Researcher: The site on the regulatory protein ArsR from Fluviicola mixes exposed hydrophobic side chains with many acidic ones. How can an antibody cover the former without burying the latter unpaired?

The target sequence is: MGAIKFANYPQTQIRKSDVARAVSVPARITILKEIIAEGRTNGLYLTEVLRLSQPTIHHHLMVLKSSGLIKGDYFEESYFWYLNSECENELNAISWFLED

The starting antibody Fv is: VH: EVQLQESGPSLVKPSQTLSLTCSVTGDFIFIMAWSWIRKFPGNKLEYMGYIGFFKKPYYHPSLKSRISITRDTSKNQHYLQLSSVTTEDTATYYCANYGLSYWGEGTLVTVSA VL: DIVLTQSPATLSVTPGDSVSLSCRASQSIGYKLHWYQQKSHESPRLLIKYTSILYSGIPSRFSGSGSGTDFTLSINSVETEDFGMYFCQQIVSKISTFGGGTKLEIK

Backbone model:
């Protein structure tokens, strides 16, 4: 929350803030790197990779989704998460966090 | 889901540039990162480098002066160029995704006079 | 520079035997190790990610264990289709490295 909830920040600043929040936790950086490596991911696989509970993984996926960096959809009755192709500029801006 | 195919010459003369193309089809390939790997005679694998969604390449240090990896997102292709080849560059060359879960069929490139 | 040493270099077995292949890292890599199989005239095939996570479509007779510097790929009851080369890969480095491989061959 900005300091005062009545502050009218430009939508571009709110967007940048949401993207920064998305990469502020190592787990979410790891999720993004898995998606870049494989093209897509799913929650069950991520619980195994990160060794975190399903509710914790779901929370992280929701934060990433609300930032606009990822989308989710069904493919052949399985639900998958993938990078939002419309966010190339945002992904470039956070590339340092995604590079080793 | 993701299919990769290498193409290029199978015979290259020493001192020339080896040029290979990887053609990719499948889901989610726009955002993926892509790798080149080679296998020498004797079954030794070398990770040559990769190029990411951000189009910044990363190379094996021993190849850094001679290697170039680029991509053309509109064609779903990525490319390997290796300059100043010697017979020690004879290998089977593979393209793969960065996670190495999808591999091309590989193409044998022989460097000889 | 992270060096992966696989042993043995060659392992000769009869179908039905259970086997273990070793990969040792020159420094700790945590759980960041993958295993691949390569049969003659085929491309490498991912078997196991992150030490112990079986990749989709890989038979359950394959399993992985270890941590830090010592890692093991186990095959419970080897089948004739399992013969070939096996490689480990560390994924700590930006440009990763592979082990020298273990050849699994019929006795």

Modeller: All structures and binding outcomes here are computed, and none of these antibodies has been made or tested. Numbering is sequential along each chain.

Researcher: Heavy-chain F30, in CDR-H1, rests against target S85. Should I worry that F30->M might wreck binding?

Modeller: No, predicted binding is about the same. Methionine makes no lasting contact, so the ring seems to contribute little in this pose. The parent sequence, our best so far, stays.

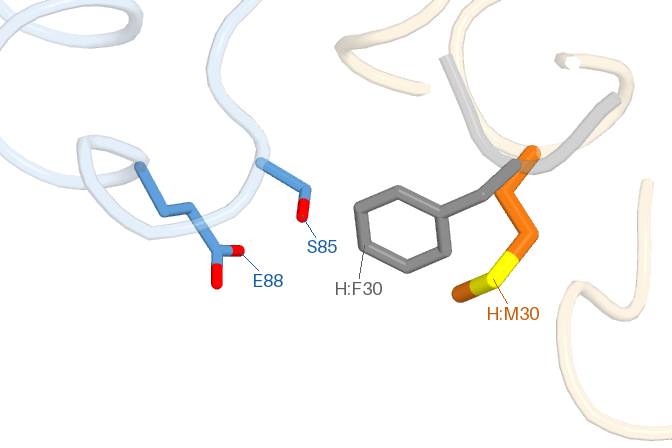
Heavy-chain F30->M near target S85 and E88, with the old side chain gray, the new one orange and target residues blue. Each close-up shows one of several predicted models, with close polar atoms joined by dashes; the text counts only contacts that most of the models share.

Researcher: Heavy-chain K56, in CDR-H2, only grazes target E99. Is the interaction likely to be reinforced by heavy-chain F30->N + K56->S?

Modeller: No, it is predicted to stay as is, and neither mutation is kept. N30 brushes S85 and S56 brushes E99, suggesting both positions are peripheral here.

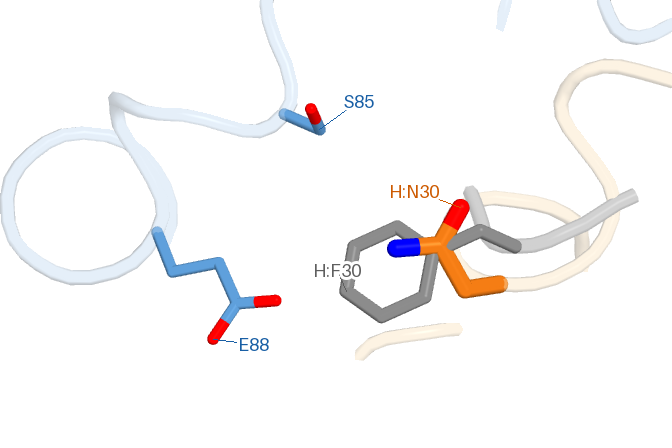
Heavy-chain F30->N near target S85 and E88.

Researcher: Light-chain Y31, in CDR-L1, lies against target R51. I'm curious whether Y31->I holds the target more firmly.

Modeller: No, just as firmly in the model, so tyrosine stays. Isoleucine hardly reaches R51, implying that the ring's contact is worth little.

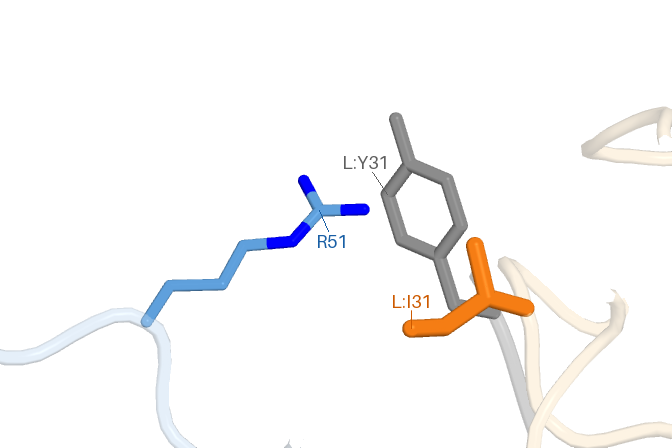
Light-chain Y31->I beside target R51.

Researcher: Heavy-chain F54, in CDR-H2, covers target L91, N92, S95 and L98 along a helix. With F54->S, would binding suffer?

Modeller: No, predicted binding actually improves, and this becomes the parent sequence. Serine hydrogen-bonds to target E99. Neighbouring heavy-chain F53 gains contacts with I36 and L98, plus a backbone hydrogen bond to E99. The smaller residue probably lets F53 settle onto the hydrophobic patch.

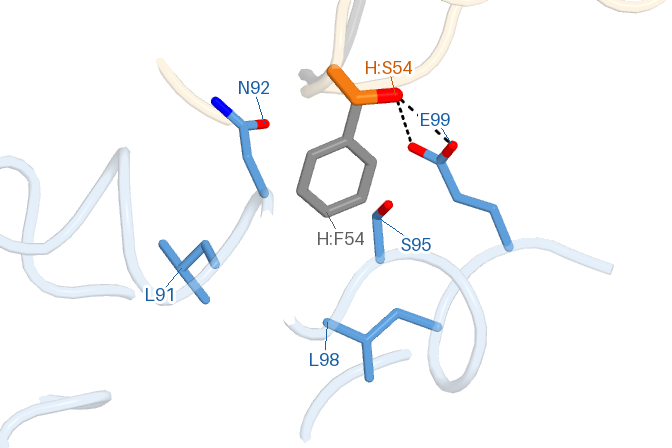
Heavy-chain F54->S with target L91, N92, S95, L98 and E99.

Researcher: Heavy-chain I29, in CDR-H1, has no stable target contact, and light-chain Y31 now only skims R51. Would heavy-chain I29->L + light-chain Y31->D bind weaker or stronger?

Modeller: Stronger, the prediction says, and both carry forward. D31 forms a salt bridge with target R51, while L29 stays off the target. Charge pairing is the plausible cause, though neither mutation is assessed alone.

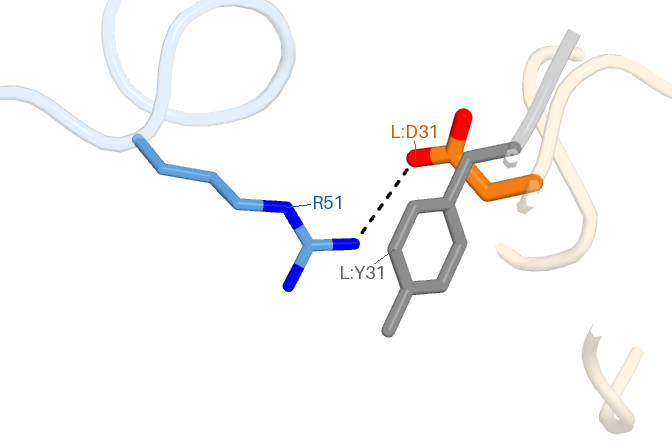
Light-chain Y31->D beside target R51.

Researcher: Heavy-chain S54 hydrogen-bonds to target E99 through both backbone and side chain. Predict the effect of S54->F on complex formation.

Modeller: It is predicted to be strongly disfavoured, so serine stays. The ring covers target I36, L91, N92, S95 and L98, but this position's bonds to E99 vanish, and heavy-chain F53 loses I36 and S95. The two rings apparently compete for one surface.

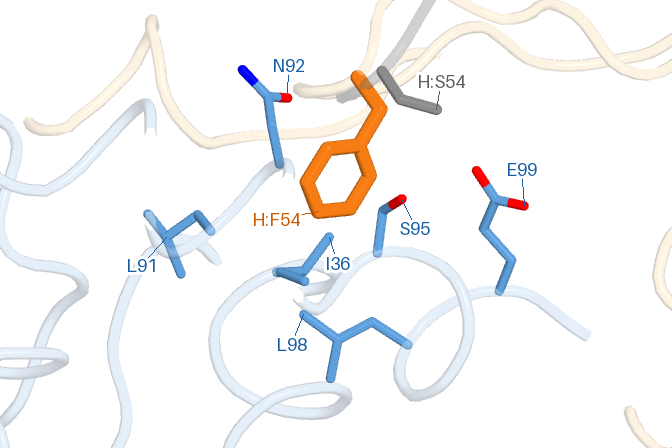
Heavy-chain S54->F with target I36, L91, N92, S95, L98 and E99.

Researcher: In CDR-H3, heavy-chain N97 hydrogen-bonds to the backbone of target A37, and Y102 grazes E38. Should I worry about N97->H + Y102->K?

Modeller: Yes, predicted binding worsens greatly, and both are dropped. H97 keeps the bond and presses against E38, while K102 finds no steady partner. Heavy-chain F28 loses target G39, and M32 loses E38. Histidine may crowd this spot, but either mutation could be responsible.

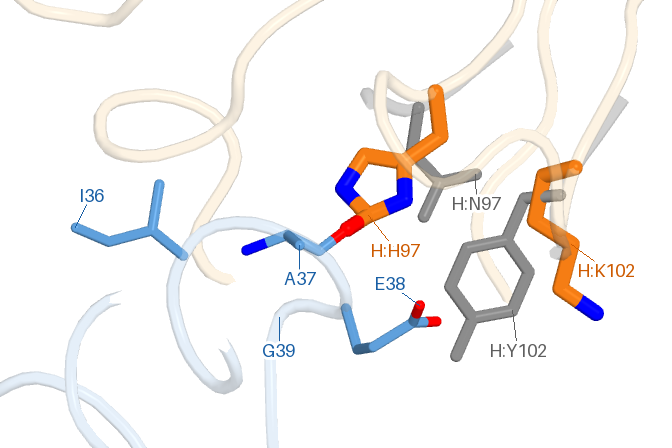
Heavy-chain N97->H + Y102->K near target I36, A37, E38 and G39.

Researcher: Heavy-chain G99, also in CDR-H3, makes a backbone-to-backbone hydrogen bond with target A37. Is G99->Y likely to reinforce the interaction?

Modeller: No, it is predicted to undermine it severely, so glycine stays. Tyrosine lies against E34, A37 and E38, but the backbone bond is gone. Having no side chain probably lets the loop come close enough to form it.

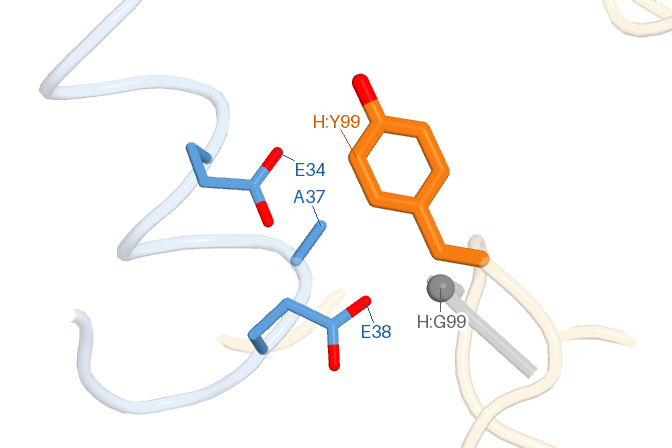
Heavy-chain G99->Y against target E34, A37 and E38.

Researcher: Heavy-chain K56 sits at the fringe of target E99 and D100. Does K56->R leave the target bound more firmly?

Modeller: No, the modelled hold is similar, and lysine stays. Arginine only brushes E99, so nearby opposite charges seem to add little without pairing up.

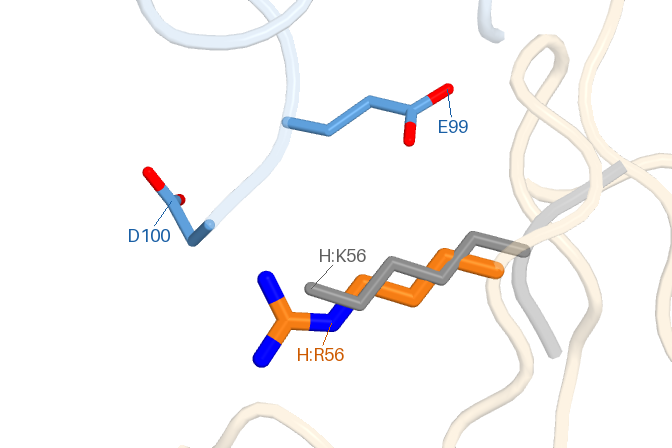
Heavy-chain K56->R near target E99 and D100.

Researcher: Heavy-chain Y102 has just that glancing contact with target E38. Would binding suffer with Y102->L?

Modeller: Yes, it is predicted to suffer, so this is not kept. Leucine makes no steady contact. Despite gains elsewhere, heavy-chain F28 loses target G39, and I31 loses L83 and L91. Tyrosine may support CDR-H1 indirectly, which would also fit the design containing K102.

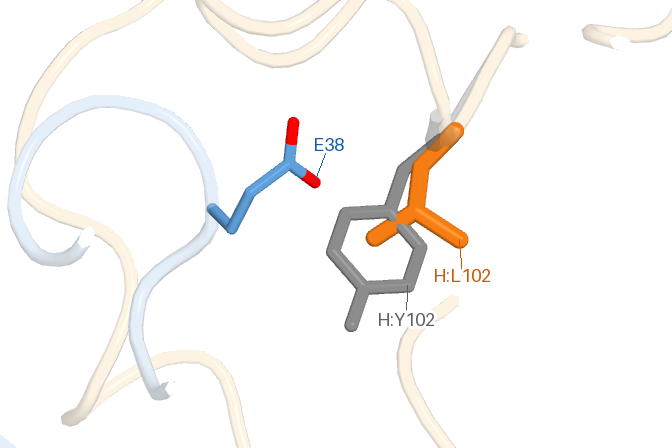
Heavy-chain Y102->L near target E38.

Researcher: Heavy-chain F28, in CDR-H1, nestles against target G39, R40 and Y82, while Y58, in CDR-H2, touches D100. Would F28->I + Y58->F bind weaker or stronger?

Modeller: Weaker, by prediction, and the parent sequence stands. I28 falls out of contact, F58 shifts to E99, and heavy-chain F30 and I31 lose contacts too. The ring at 28 may anchor its loop, but the two effects cannot be separated.

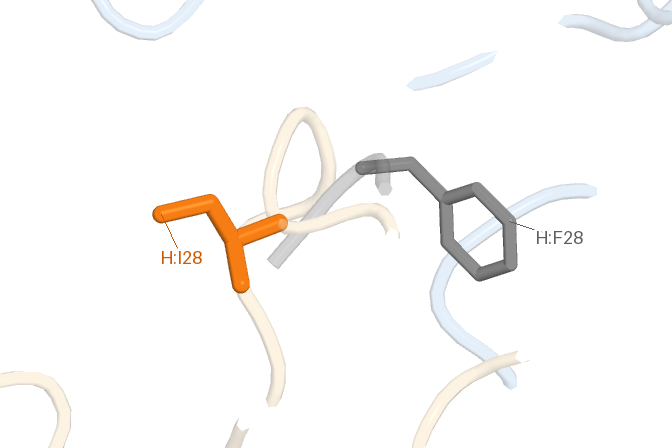
Heavy-chain F28->I, with the old binder laid onto the new pose and no target residue close enough to draw.

Researcher: Heavy-chain I31, in CDR-H1, contacts target L83 and L91. What do you predict for complex formation with I31->M?

Modeller: It is predicted to be favoured, giving a new parent sequence. Methionine keeps only L91, but heavy-chain F30 now reaches L91 too, and N97 gains a hydrogen bond to E38. A flexible, unbranched side chain may let these neighbours seat better.

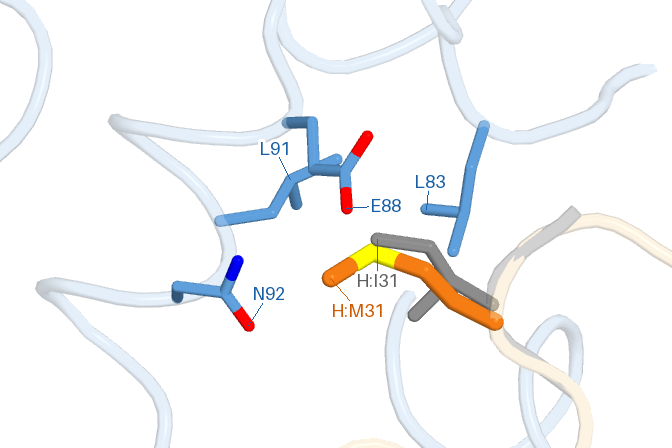
Heavy-chain I31->M with target L83, E88, L91 and N92.

Researcher: Heavy-chain F30 now touches target L83, N84, S85, E88 and L91. Should I worry about F30->W?

Modeller: Yes, binding is predicted to worsen, so phenylalanine stays. Tryptophan keeps all those contacts except E88. Its bulk may fit poorly, though the contacts alone explain little.

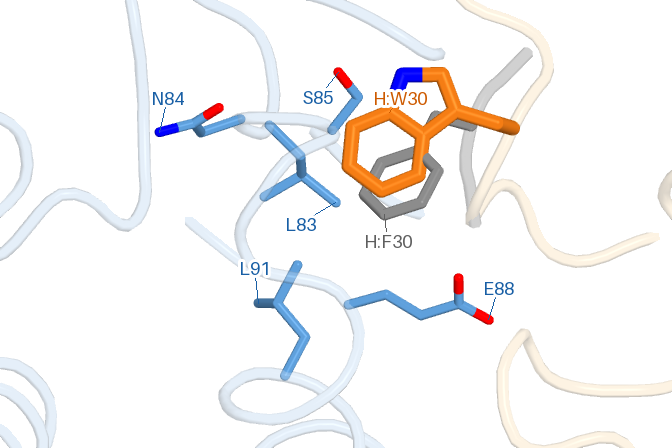
Heavy-chain F30->W with target L83, N84, S85, E88 and L91.

Researcher: Light-chain S52, in CDR-L2, has no lasting target contact. Is S52->D likely to reinforce the interaction?

Modeller: No, the prediction is essentially unchanged, and serine stays. Aspartate forms a salt bridge with target R51, but light-chain D31 already pairs with that arginine, perhaps leaving little to gain.

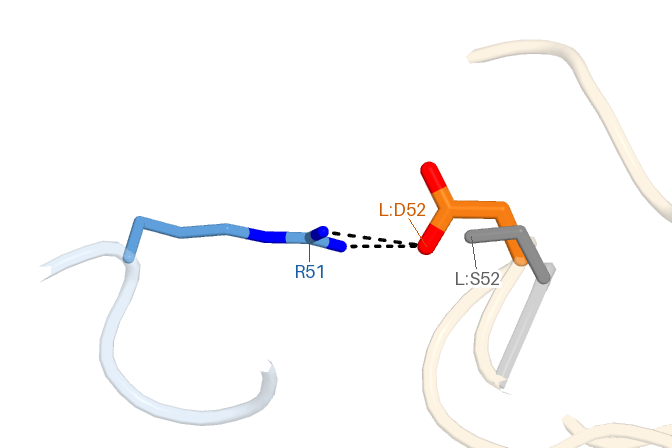
Light-chain S52->D beside target R51.

Researcher: Heavy-chain M32, in CDR-H1, lies on target E38 and G39, and S54 bonds to E99. Does M32->A + S54->F hold the target more firmly?

Modeller: No, far less firmly in the model, and both are discarded. A32 merely grazes I36. F54 trades the E99 bonds for the helix surface, while heavy-chain F53 loses I36, S95 and L98. This resembles S54->F alone, so alanine's share is unclear.

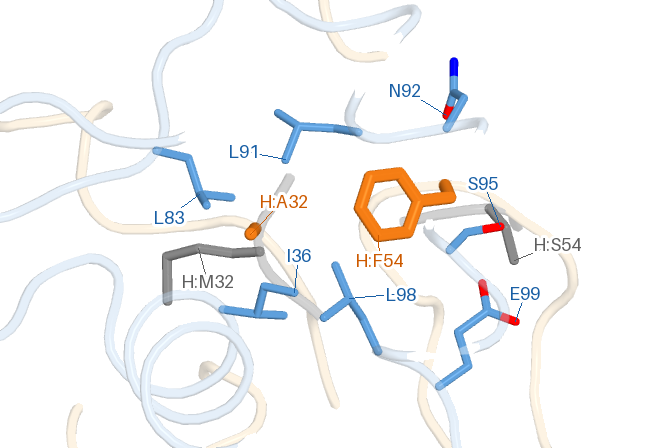
Heavy-chain M32->A + S54->F with target I36, L83, L91, N92, S95, L98 and E99.

Researcher: Heavy-chain M31 rests on target L91. Would binding suffer with M31->N?

Modeller: Yes, predicted binding drops, so methionine stays. Asparagine only skims I36, L83 and L91, and heavy-chain D27 loses target F75. A short polar amide probably suits this nonpolar surface poorly.

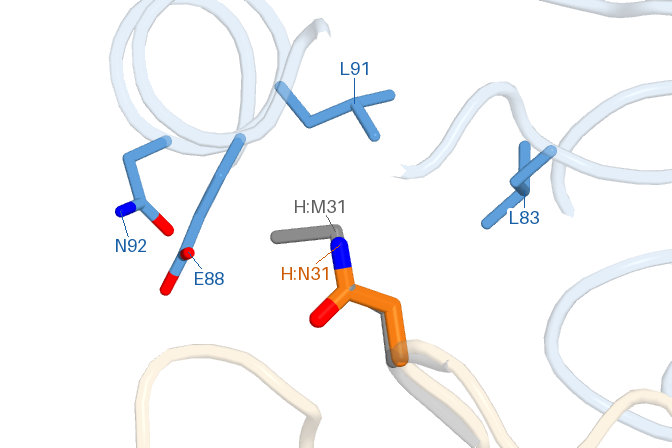
Heavy-chain M31->N with target L83, E88, L91 and N92.

Researcher: Which design is best overall?

Modeller: The one carrying heavy-chain I29->L + I31->M + F54->S and light-chain Y31->D. It is predicted to bind far better than the start, with a confidently modelled interface.

Its sequence is: VH: EVQLQESGPSLVKPSQTLSLTCSVTGDFLFMMAWSWIRKFPGNKLEYMGYIGFSKKPYYHPSLKSRISITRDTSKNQHYLQLSSVTTEDTATYYCANYGLSYWGEGTLVTVSA VL: DIVLTQSPATLSVTPGDSVSLSCRASQSIGDKLHWYQQKSHESPRLLIKYTSILYSGIPSRFSGSGSGTDFTLSINSVETEDFGMYFCQQIVSKISTFGGGTKLEIK

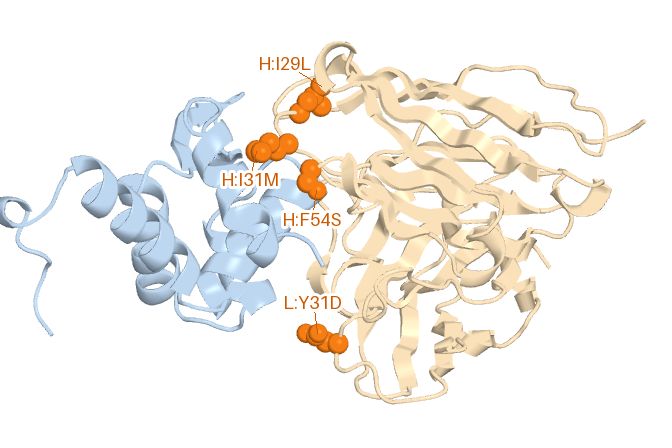
The final complex, with the target pale blue, the binder pale orange and side chains that differ from the start as orange spheres.

Researcher: What does this target want from a binder?

Modeller: The predictions favour a close backbone approach to target I36 and A37, made by heavy-chain A33, N97 and G99. Around it they favour heavy-chain phenylalanines at 28, against G39, R40, F75 and Y82; at 30, against L83 and L91; and at 53, against I36 and L98. Flexible, nonpolar heavy-chain M31 suits L91, and small, polar S54 suits E99.

Among the charges, light-chain D31 pairs with target R51, and light-chain K49, never varied, pairs with E34 and E38. A second acid facing R51 brings no predicted gain.

In the heavy chain, the predictions argue against a ring at 54 or 99, tryptophan at 30, asparagine at 31, and replacing Y102, even though that tyrosine scarcely meets the target.